Researcher: The target is a core-binding (CB) domain-containing protein: MTHTVDVHDDHLIELIRDSLASEQLQPRTVNTYTHWIERFLWLNQDKPIERLTEEDAKGFLSYVRQRLKASRAKQKQAMSALEYFFSVVRPRLHARTTDSSEENMSA

The starting nanobody, numbered sequentially, is: EVQLVESGGGLVQTGGSLRLSCTASGSISSFFFIGWYRQVPGTQYELVAGILNNGITVYEDSVKGRFTISRDNAKNTLYLQMNSLKPEDTGMYYCAGMLTGGFSLSWGQGTQVTVSS

Predicted complex (target, then binder):
């Protein structure tokens, strides 16, 4: 059974990009972080964004290291992208969902 | 566990100013991200402003030009200078931070900001 995450939804991807672009990051960095976040969401497509957890982030980073065999530089790049996602990007996207998801927003 | 304690909230008139402070029990430089979130009752938390470990600041669009975030690493304190306050700035303001590699926020208990017409 294949779950379709709306990573092909230009609206969601544009919201992610806009969140990053307002952070005084260079355009290349915005594109790179957007790509890492898109991949993270795609690999966790059976979970709504508000239910993604620290465990999911660590699992993704293990995937990047173990399966993609990414360099240490790319691993740090992926980690920074996820740090931005949980600290800045997801809170800005959160208003698009219900208030029922305290478990994994755990704030 | 790092604890965060906010202060500086209060009642202020439209156009007024407040300065919020947040003191960390540990080194504030250990955070990848530390910032201010606000919540109006019955709504979700909204990121107001934050500072990343590389010094980049972030602001919610509606506060740009009015609010200034800063930190004093020696005092383990984060500040939010809030100028030209509007009634829509009313809410509970929380200091929150994410330790490097942690992917989750540690939250303070909040300080109330009320902006009257």
């Amino acid at each position: 059974m294949t779950h379709t995450v709306d990573v092909h939804d230009d609206h969601l991807i544009e919201l992610i990009r806009d969140s990053l672009a307002s952070e005084q990051l260079q355009p290349r960095t915005v594109n790179t972080y957007t790509h890492w976040i898109e991949r993270f969401l795609w690999l966790n497509q059976d979970k709504p964004i508000e239910r993604l957890t620290e465990e999911d982030a660590k699992g993704f980073l293990s995937y990047v290291r173990q399966r993609l065999k990414a360099s240490r530089a790319k691993q740090k790049q992926a980690m920074s992208a996820l740090e931005y996602f949980f600290s800045v990007v997801r809170p800005r996207l959160h208003a698009r969902t219900t208030d029922s998801s305290e478990e994994n927003m755990s704030a | 566990e790092v604890q965060l304690v906010e202060s500086g909230g209060g009642l202020v008139q439209t156009g007024g100013s407040l300065r919020l402070s947040c003191t960390a029990s540990g080194s504030i430089s250990s955070f990848f991200f530390i910032g201010w979130y606000r919540q109006v009752p019955g709504t979700q938390y909204e990121l107001v402003a934050g500072i990343l470990n590389n010094g980049i600041t972030v602001y919610e669009d509606s506060v740009k030009g009015r609010f200034t975030i800063s930190r004093d690493n020696a005092k383990n304190t984060l500040y939010l200078q809030m100028n030209s306050l509007k009634p829509e700035d009313t809410g509970m303001y929380y200091c929150a931070g994410m330790l490097t590699g942690g992917f989750s926020l540690s939250w303070g208990q909040g300080t109330q900001v009320t902006v009257s017409s």

Modeller: All structures and effects on binding here are computed predictions, not measurements.

Researcher: Does Phe32→Leu/Asn54→Tyr/Thr57→Ala/Ser104→Thr make the binder stick better? Its Phe32, in CDR1, rests on target Glu83 and Tyr84, while the others only graze the target.

Modeller: No, predicted binding is far worse. No reliable pose emerges, so contacts cannot explain it. Losing the ring against target Tyr84 may matter, but no substitution is isolated.

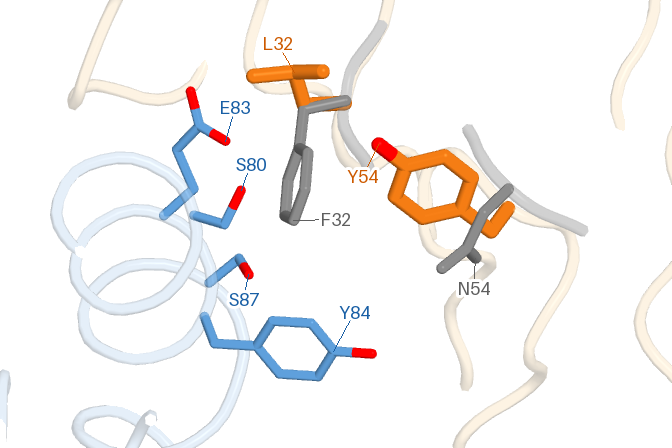
Phe32→Leu/Asn54→Tyr near target Glu83 and Tyr84, with old side chains gray, new ones orange and target residues blue. The close-ups each come from a single predicted structure, whose polar contacts are dashed; the description keeps to bonds found in a majority of the models.

Researcher: I need a binder at least as good as the template, our best design so far. Does Ile56→Tyr clear that bar? This CDR2 isoleucine brushes target Glu23, Gln24, Leu25 and Tyr84.

Modeller: Yes, it roughly matches it in the predictions, but does not replace it. Tyrosine lies against Gln24 and Leu25 in a target loop, where extra bulk apparently adds little.

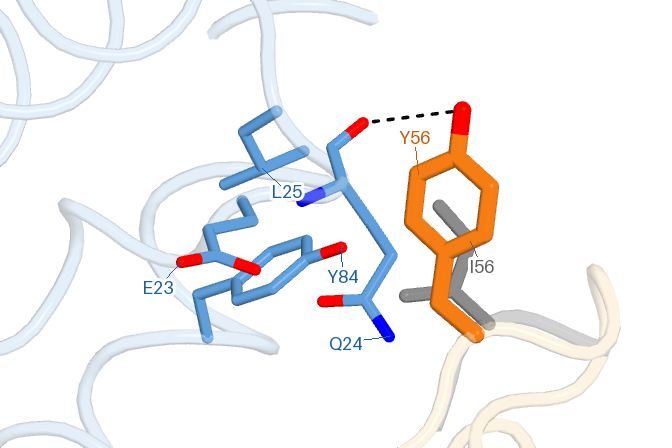
Ile56→Tyr beside target Glu23, Gln24, Leu25 and Tyr84.

Researcher: Does Phe33→Gln/Ile56→Met/Phe103→His/Leu105→Thr favour binding or disfavour it? Binder Phe33 in CDR1 covers target Ser87 and Val88. Phe103 in CDR3 sits among the target's helical residues Glu54, Ala57, Leu61, Met79, Leu82, Glu83 and Phe86. Binder Ile56 and Leu105 make little contact.

Modeller: It strongly disfavours predicted binding, leaving no dependable pose. Both phenylalanines become polar, which plausibly suits their largely nonpolar sites poorly.

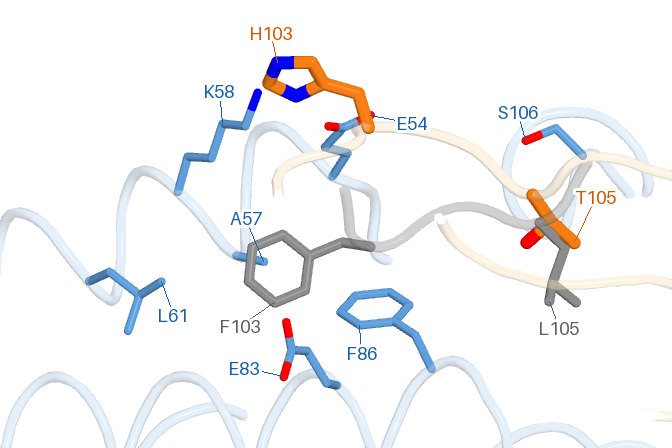
Phe103→His/Leu105→Thr, overlaid on the earlier pose, near target Glu54, Leu61 and Phe86.

Researcher: Does Phe103→Leu alone, in that same helical patch, make the binder hold better?

Modeller: Yes, it improves predicted binding, and this candidate becomes the template. Leucine keeps most of the patch but no longer reaches target Leu61 or Phe86. Binder Phe32 gains target Ser80, and binder Ile56 settles against target Gln24 and Leu25, while binder Val58 and Met98 release target Glu23 and Ser87, respectively. A smaller hydrophobic residue may let this particular binder seat differently.

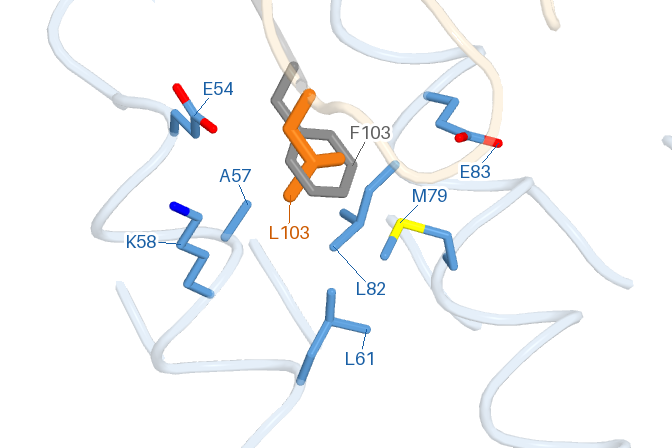
Phe103→Leu among target Ala57, Leu61, Met79 and Leu82.

Researcher: Is Ile56→Val/Met98→Leu/Gly102→Ser/Leu103→Phe at least as good as that template? Binder Ile56 meets target Gln24 and Leu25. In CDR3, Met98 lies on target Glu83 and Phe86, Gly102 grazes target Glu83, and Leu103 occupies the patch.

Modeller: Yes, it is predicted to surpass it and becomes the new template. Binder Val56 keeps the loop contacts, Leu98 meets target Glu83 and Ser87, Ser102 touches only lightly, and Phe103 regains target Leu61 and Phe86. Because phenylalanine restores the starting residue, the other three substitutions together account for the advance over the start, perhaps through a better fit.

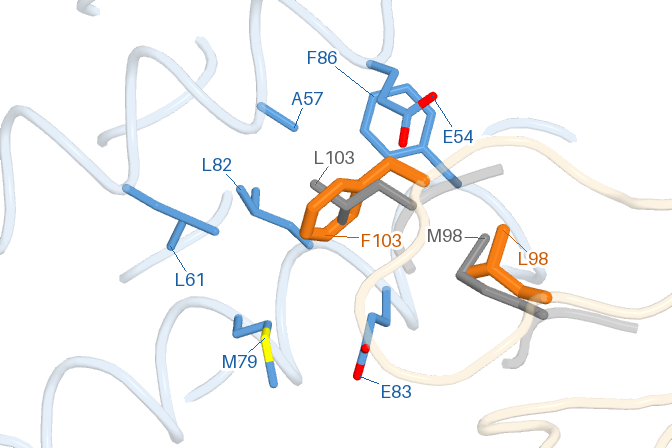
Leu103→Phe/Met98→Leu against target Leu61, Glu83 and Phe86.

Researcher: Does Phe33→Tyr/Gly55→Arg/Leu98→Val/Phe103→Leu help or hinder binding? Binder Phe33 and Leu98 share target Ser87, Gly55 skims target Gln24, and Phe103 fills the patch.

Modeller: It hinders predicted binding. The pose shifts: binder Leu103 retains only target Met79, Leu82 and Glu83, Arg55 finds no steady partner, and Val56 and Thr57 lose contacts with target Gln24. New hydrogen bonds to target Tyr84 and Glu54 apparently fail to compensate. Leucine's earlier benefit may depend on its neighbours, or be outweighed here.

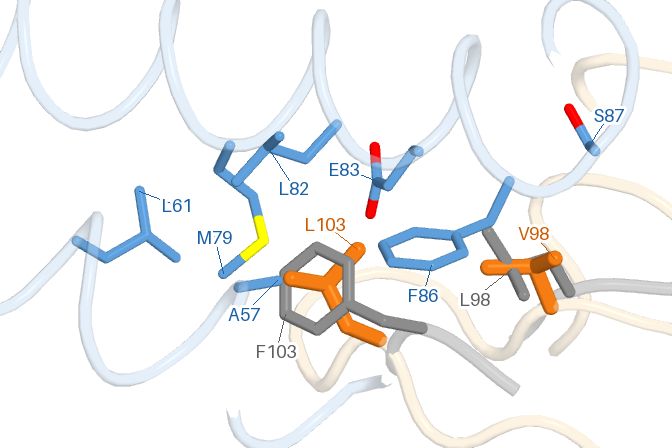
Phe103→Leu/Leu98→Val near target Met79, Leu82, Glu83 and Ser87.

Researcher: Does Leu99→Ile make the binder stick better? This CDR3 leucine hardly reaches target Glu83.

Modeller: No, predicted binding stays roughly where it was, and the template stands. Isoleucine has no lasting target contact, so rearranging this peripheral side chain probably matters little.

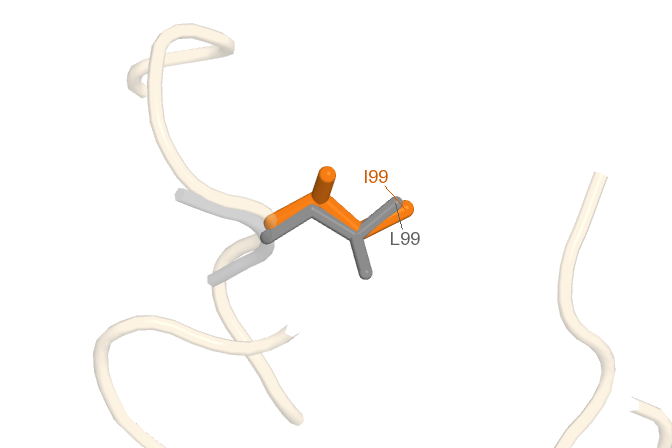
Leu99→Ile, with no target residue close enough to draw.

Researcher: Does Thr57→Asp/Val58→Thr/Tyr59→Ala/Leu99→Asn measure up to the template? Binder Thr57 makes backbone hydrogen bonds to target Ser22 and Gln24, plus a side-chain bond to Gln24. Binder Tyr59's backbone bonds to target Arg92, while Val58 and Leu99 make glancing contacts.

Modeller: No, it is predicted to fall far short. Binder Asp57 and Ala59 lose those bonds, although Thr58 bonds to target Glu23 and Arg92, and Ser102 to target Glu54. Placing aspartate near the target's acidic Glu23 might unsettle CDR2, but that effect is not isolated.

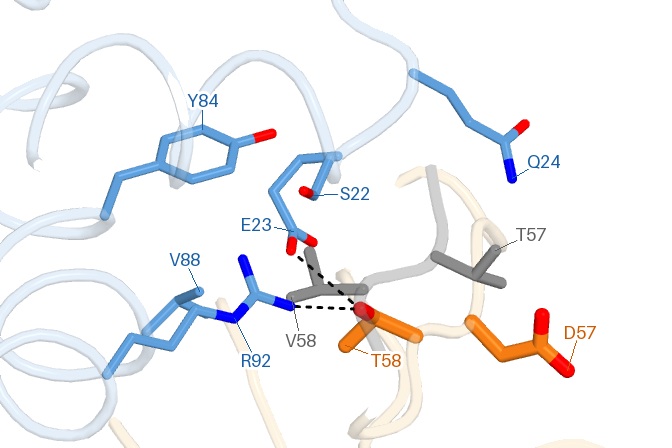
Val58→Thr/Thr57→Asp beside target Ser22, Glu23, Gln24 and Arg92.

Researcher: Does Leu52→His/Thr57→Ser/Thr100→Lys/Phe103→Ile favour binding or disfavour it? Binder Leu52 leans on target Tyr84, Thr57 bonds to the target loop, Thr100 brushes target Glu83, and Phe103 fills the patch.

Modeller: It heavily disfavours modelled binding. With no trustworthy pose, I can only suggest that disturbing the hydrophobic contacts of binder positions 52 and 103 together is costly.

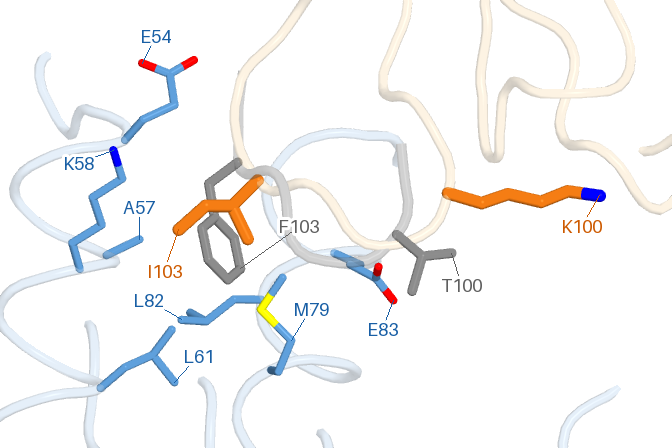
Phe103→Ile/Thr100→Lys near target Leu61, Met79, Leu82 and Glu83.

Researcher: Does Phe33→Leu, replacing the ring over target Ser87 and Val88, improve the binder's grip?

Modeller: No, it makes predicted binding worse. Leucine keeps target Ser87 but loses Val88, and binder Phe32 comes away from target Ser80. Hydrophobicity alone seems insufficient without the ring's reach.

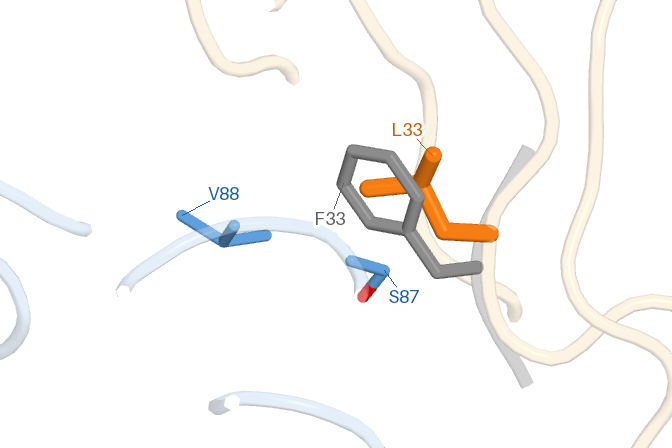
Phe33→Leu beside target Ser87 and Val88.

Researcher: Does Phe103→Met clear the template's bar? The old ring spans the helical patch, including target Leu61.

Modeller: No, it falls far short in the predictions. Methionine keeps the patch except for target Leu61. That loss alone is a poor explanation, since leucine also lost it and improved the starting design. Methionine's more flexible chain may cost more to hold in place.

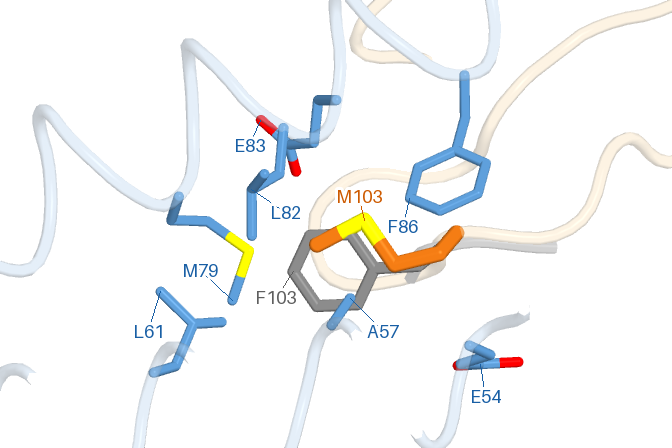
Phe103→Met among target Leu61, Met79, Leu82 and Phe86.

Researcher: Is Leu105→Ser favourable or unfavourable? In the template, this CDR3 leucine rests against target Ser87.

Modeller: Unfavourable for predicted binding. Serine makes no stable contact, and binder Thr57 loses its side-chain hydrogen bond to target Gln24. Leucine's bulk may help steady the binder's overall seating.

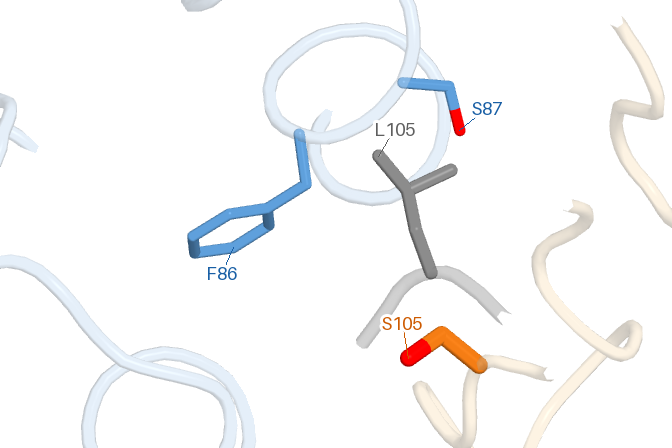
Leu105→Ser near target Phe86 and Ser87.

Researcher: Does Phe33→Tyr by itself, over target Ser87 and Val88, make the binder stick better?

Modeller: No, predicted binding is far worse. Tyrosine keeps those contacts, though binder Phe32 loses target Ser80. The contacts hardly explain so large a drop; perhaps the hydroxyl is poorly accommodated. The earlier candidate containing this tyrosine suffered less, possibly because its pose shifted.

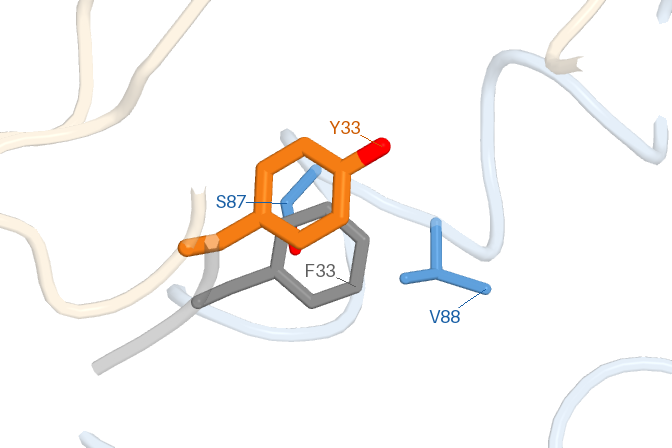
Phe33→Tyr against target Ser87 and Val88.

Researcher: Is Phe32→Arg/Leu52→Phe/Thr57→His/Tyr59→Glu at least the template's equal? Binder Phe32 covers target Ser80, Glu83 and Tyr84. Binder Leu52 meets target Tyr84, Thr57 bonds to the target loop, and Tyr59 to target Arg92.

Modeller: No, it is expected to fall short. Binder Arg32 forms a salt bridge with target Glu83 but gives up Ser80 and Tyr84. Binder Phe52 adds target Val88, and the backbone bonds at 57 and 59 survive. However, binder Gln44 and Gly101 lose hydrogen bonds to target His94 and Glu83, respectively. The new charge pair apparently cannot repay the combined losses.

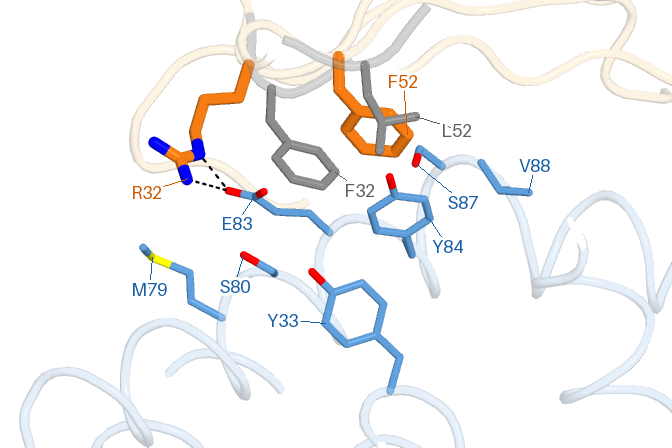
Phe32→Arg/Leu52→Phe near target Ser80, Glu83, Tyr84 and Val88.

Researcher: Does Phe33→Arg/Gly55→Leu/Thr57→Tyr/Phe103→His favour binding or disfavour it? The binder's phenylalanines cover target Val88 and the helical patch, while Gly55 grazes target Gln24 and Thr57 bonds to it.

Modeller: It sharply disfavours predicted binding, and no convincing pose remains. Charged or polar groups probably suit those hydrophobic sites badly, though the CDR2 substitutions could contribute.

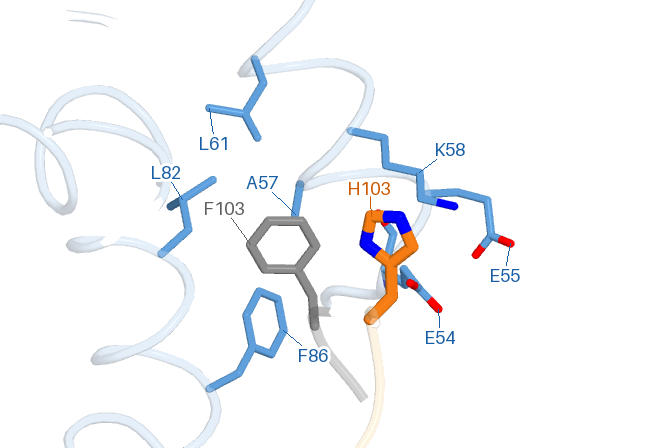
Phe103→His, overlaid on the earlier pose, near target Ala57, Leu61, Leu82 and Phe86.

Researcher: Does Val56→Gln/Thr57→Gln/Leu98→Ser/Thr100→Lys tighten binding? Binder Val56 and Thr57 hold the target loop, Leu98 lies on target Glu83 and Ser87, and Thr100 skims that glutamate.

Modeller: No, computed binding is much worse. Both glutamines merely brush the loop. Binder Ser98 hydrogen-bonds to target Ser87, but Lys100 forms no salt bridge. Binder Phe32 also loses target Ser80, and Gln44 its bond to target His94. Trading close packing for loosely engaged polar groups is a likely cause.

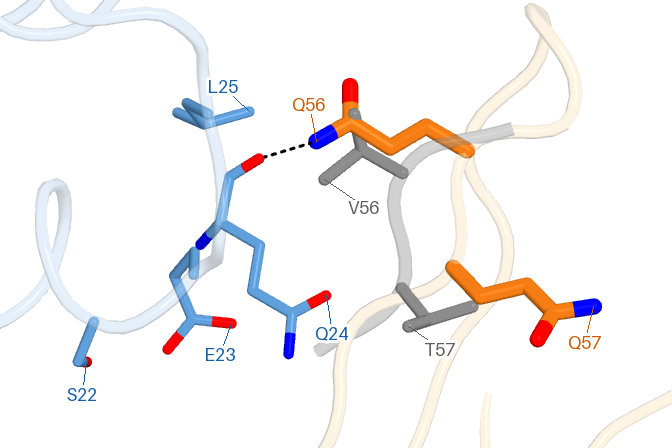
Val56→Gln/Thr57→Gln beside target Ser22, Glu23, Gln24 and Leu25.

Researcher: Does Phe33→Ala, removing the ring that covers target Ser87 and Val88, meet the template's standard?

Modeller: No, it is predicted to fall far below it, with no reliable placement on the target. A methyl group is presumably too small to replace the ring's packing.

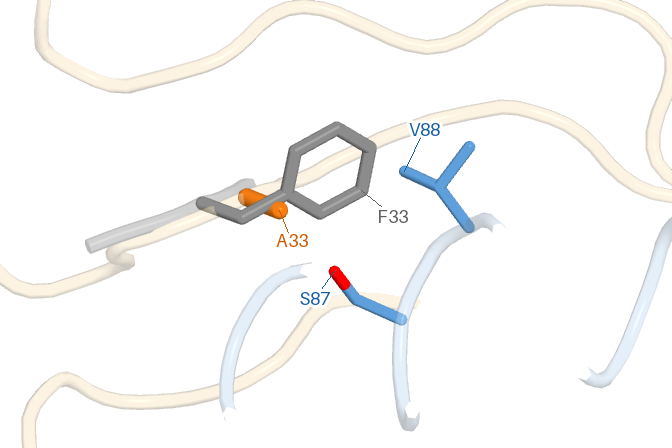
Phe33→Ala near target Ser87 and Val88.

Researcher: Which design is best overall?

Modeller: The template carrying Ile56→Val/Met98→Leu/Gly102→Ser, with Phe103 restored. It is predicted to bind far better than the start, with moderate confidence in its interface: EVQLVESGGGLVQTGGSLRLSCTASGSISSFFFIGWYRQVPGTQYELVAGILNNGVTVYEDSVKGRFTISRDNAKNTLYLQMNSLKPEDTGMYYCAGLLTGSFSLSWGQGTQVTVSS

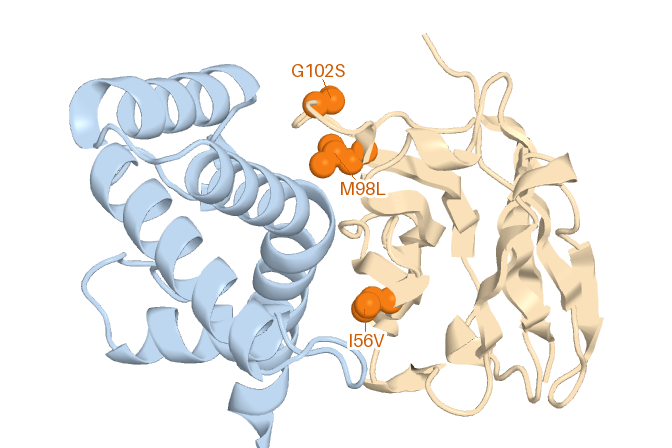
The final complex, target pale blue and binder pale orange, with the Ile56→Val/Met98→Leu/Gly102→Ser side chains as orange spheres.

Researcher: What does this target want from a binder?

Modeller: The predictions favour hydrophobic packing against its helices. Binder position 33 prefers phenylalanine over target Ser87 and Val88; leucine, tyrosine and alanine each do worse. Position 103 suits phenylalanine in the best design, and leucine in the starting background. The predictions also favour keeping binder Leu105 against target Ser87 and, less certainly, Phe32 and Leu52 against target Tyr84. Binder Val56, Leu98 and Ser102 are supported only as a set.

Around that core, the favoured design hydrogen-bonds through binder Thr57 to the target loop, through the Tyr59 and Gly101 backbones to target Arg92 and Glu83, and through framework Tyr37 and Gln44 to target Ser87 and His94. The predictions argue against methionine at 103, against combinations that make the hydrophobic positions polar, and against giving up established contacts for a new hydrogen bond or salt bridge.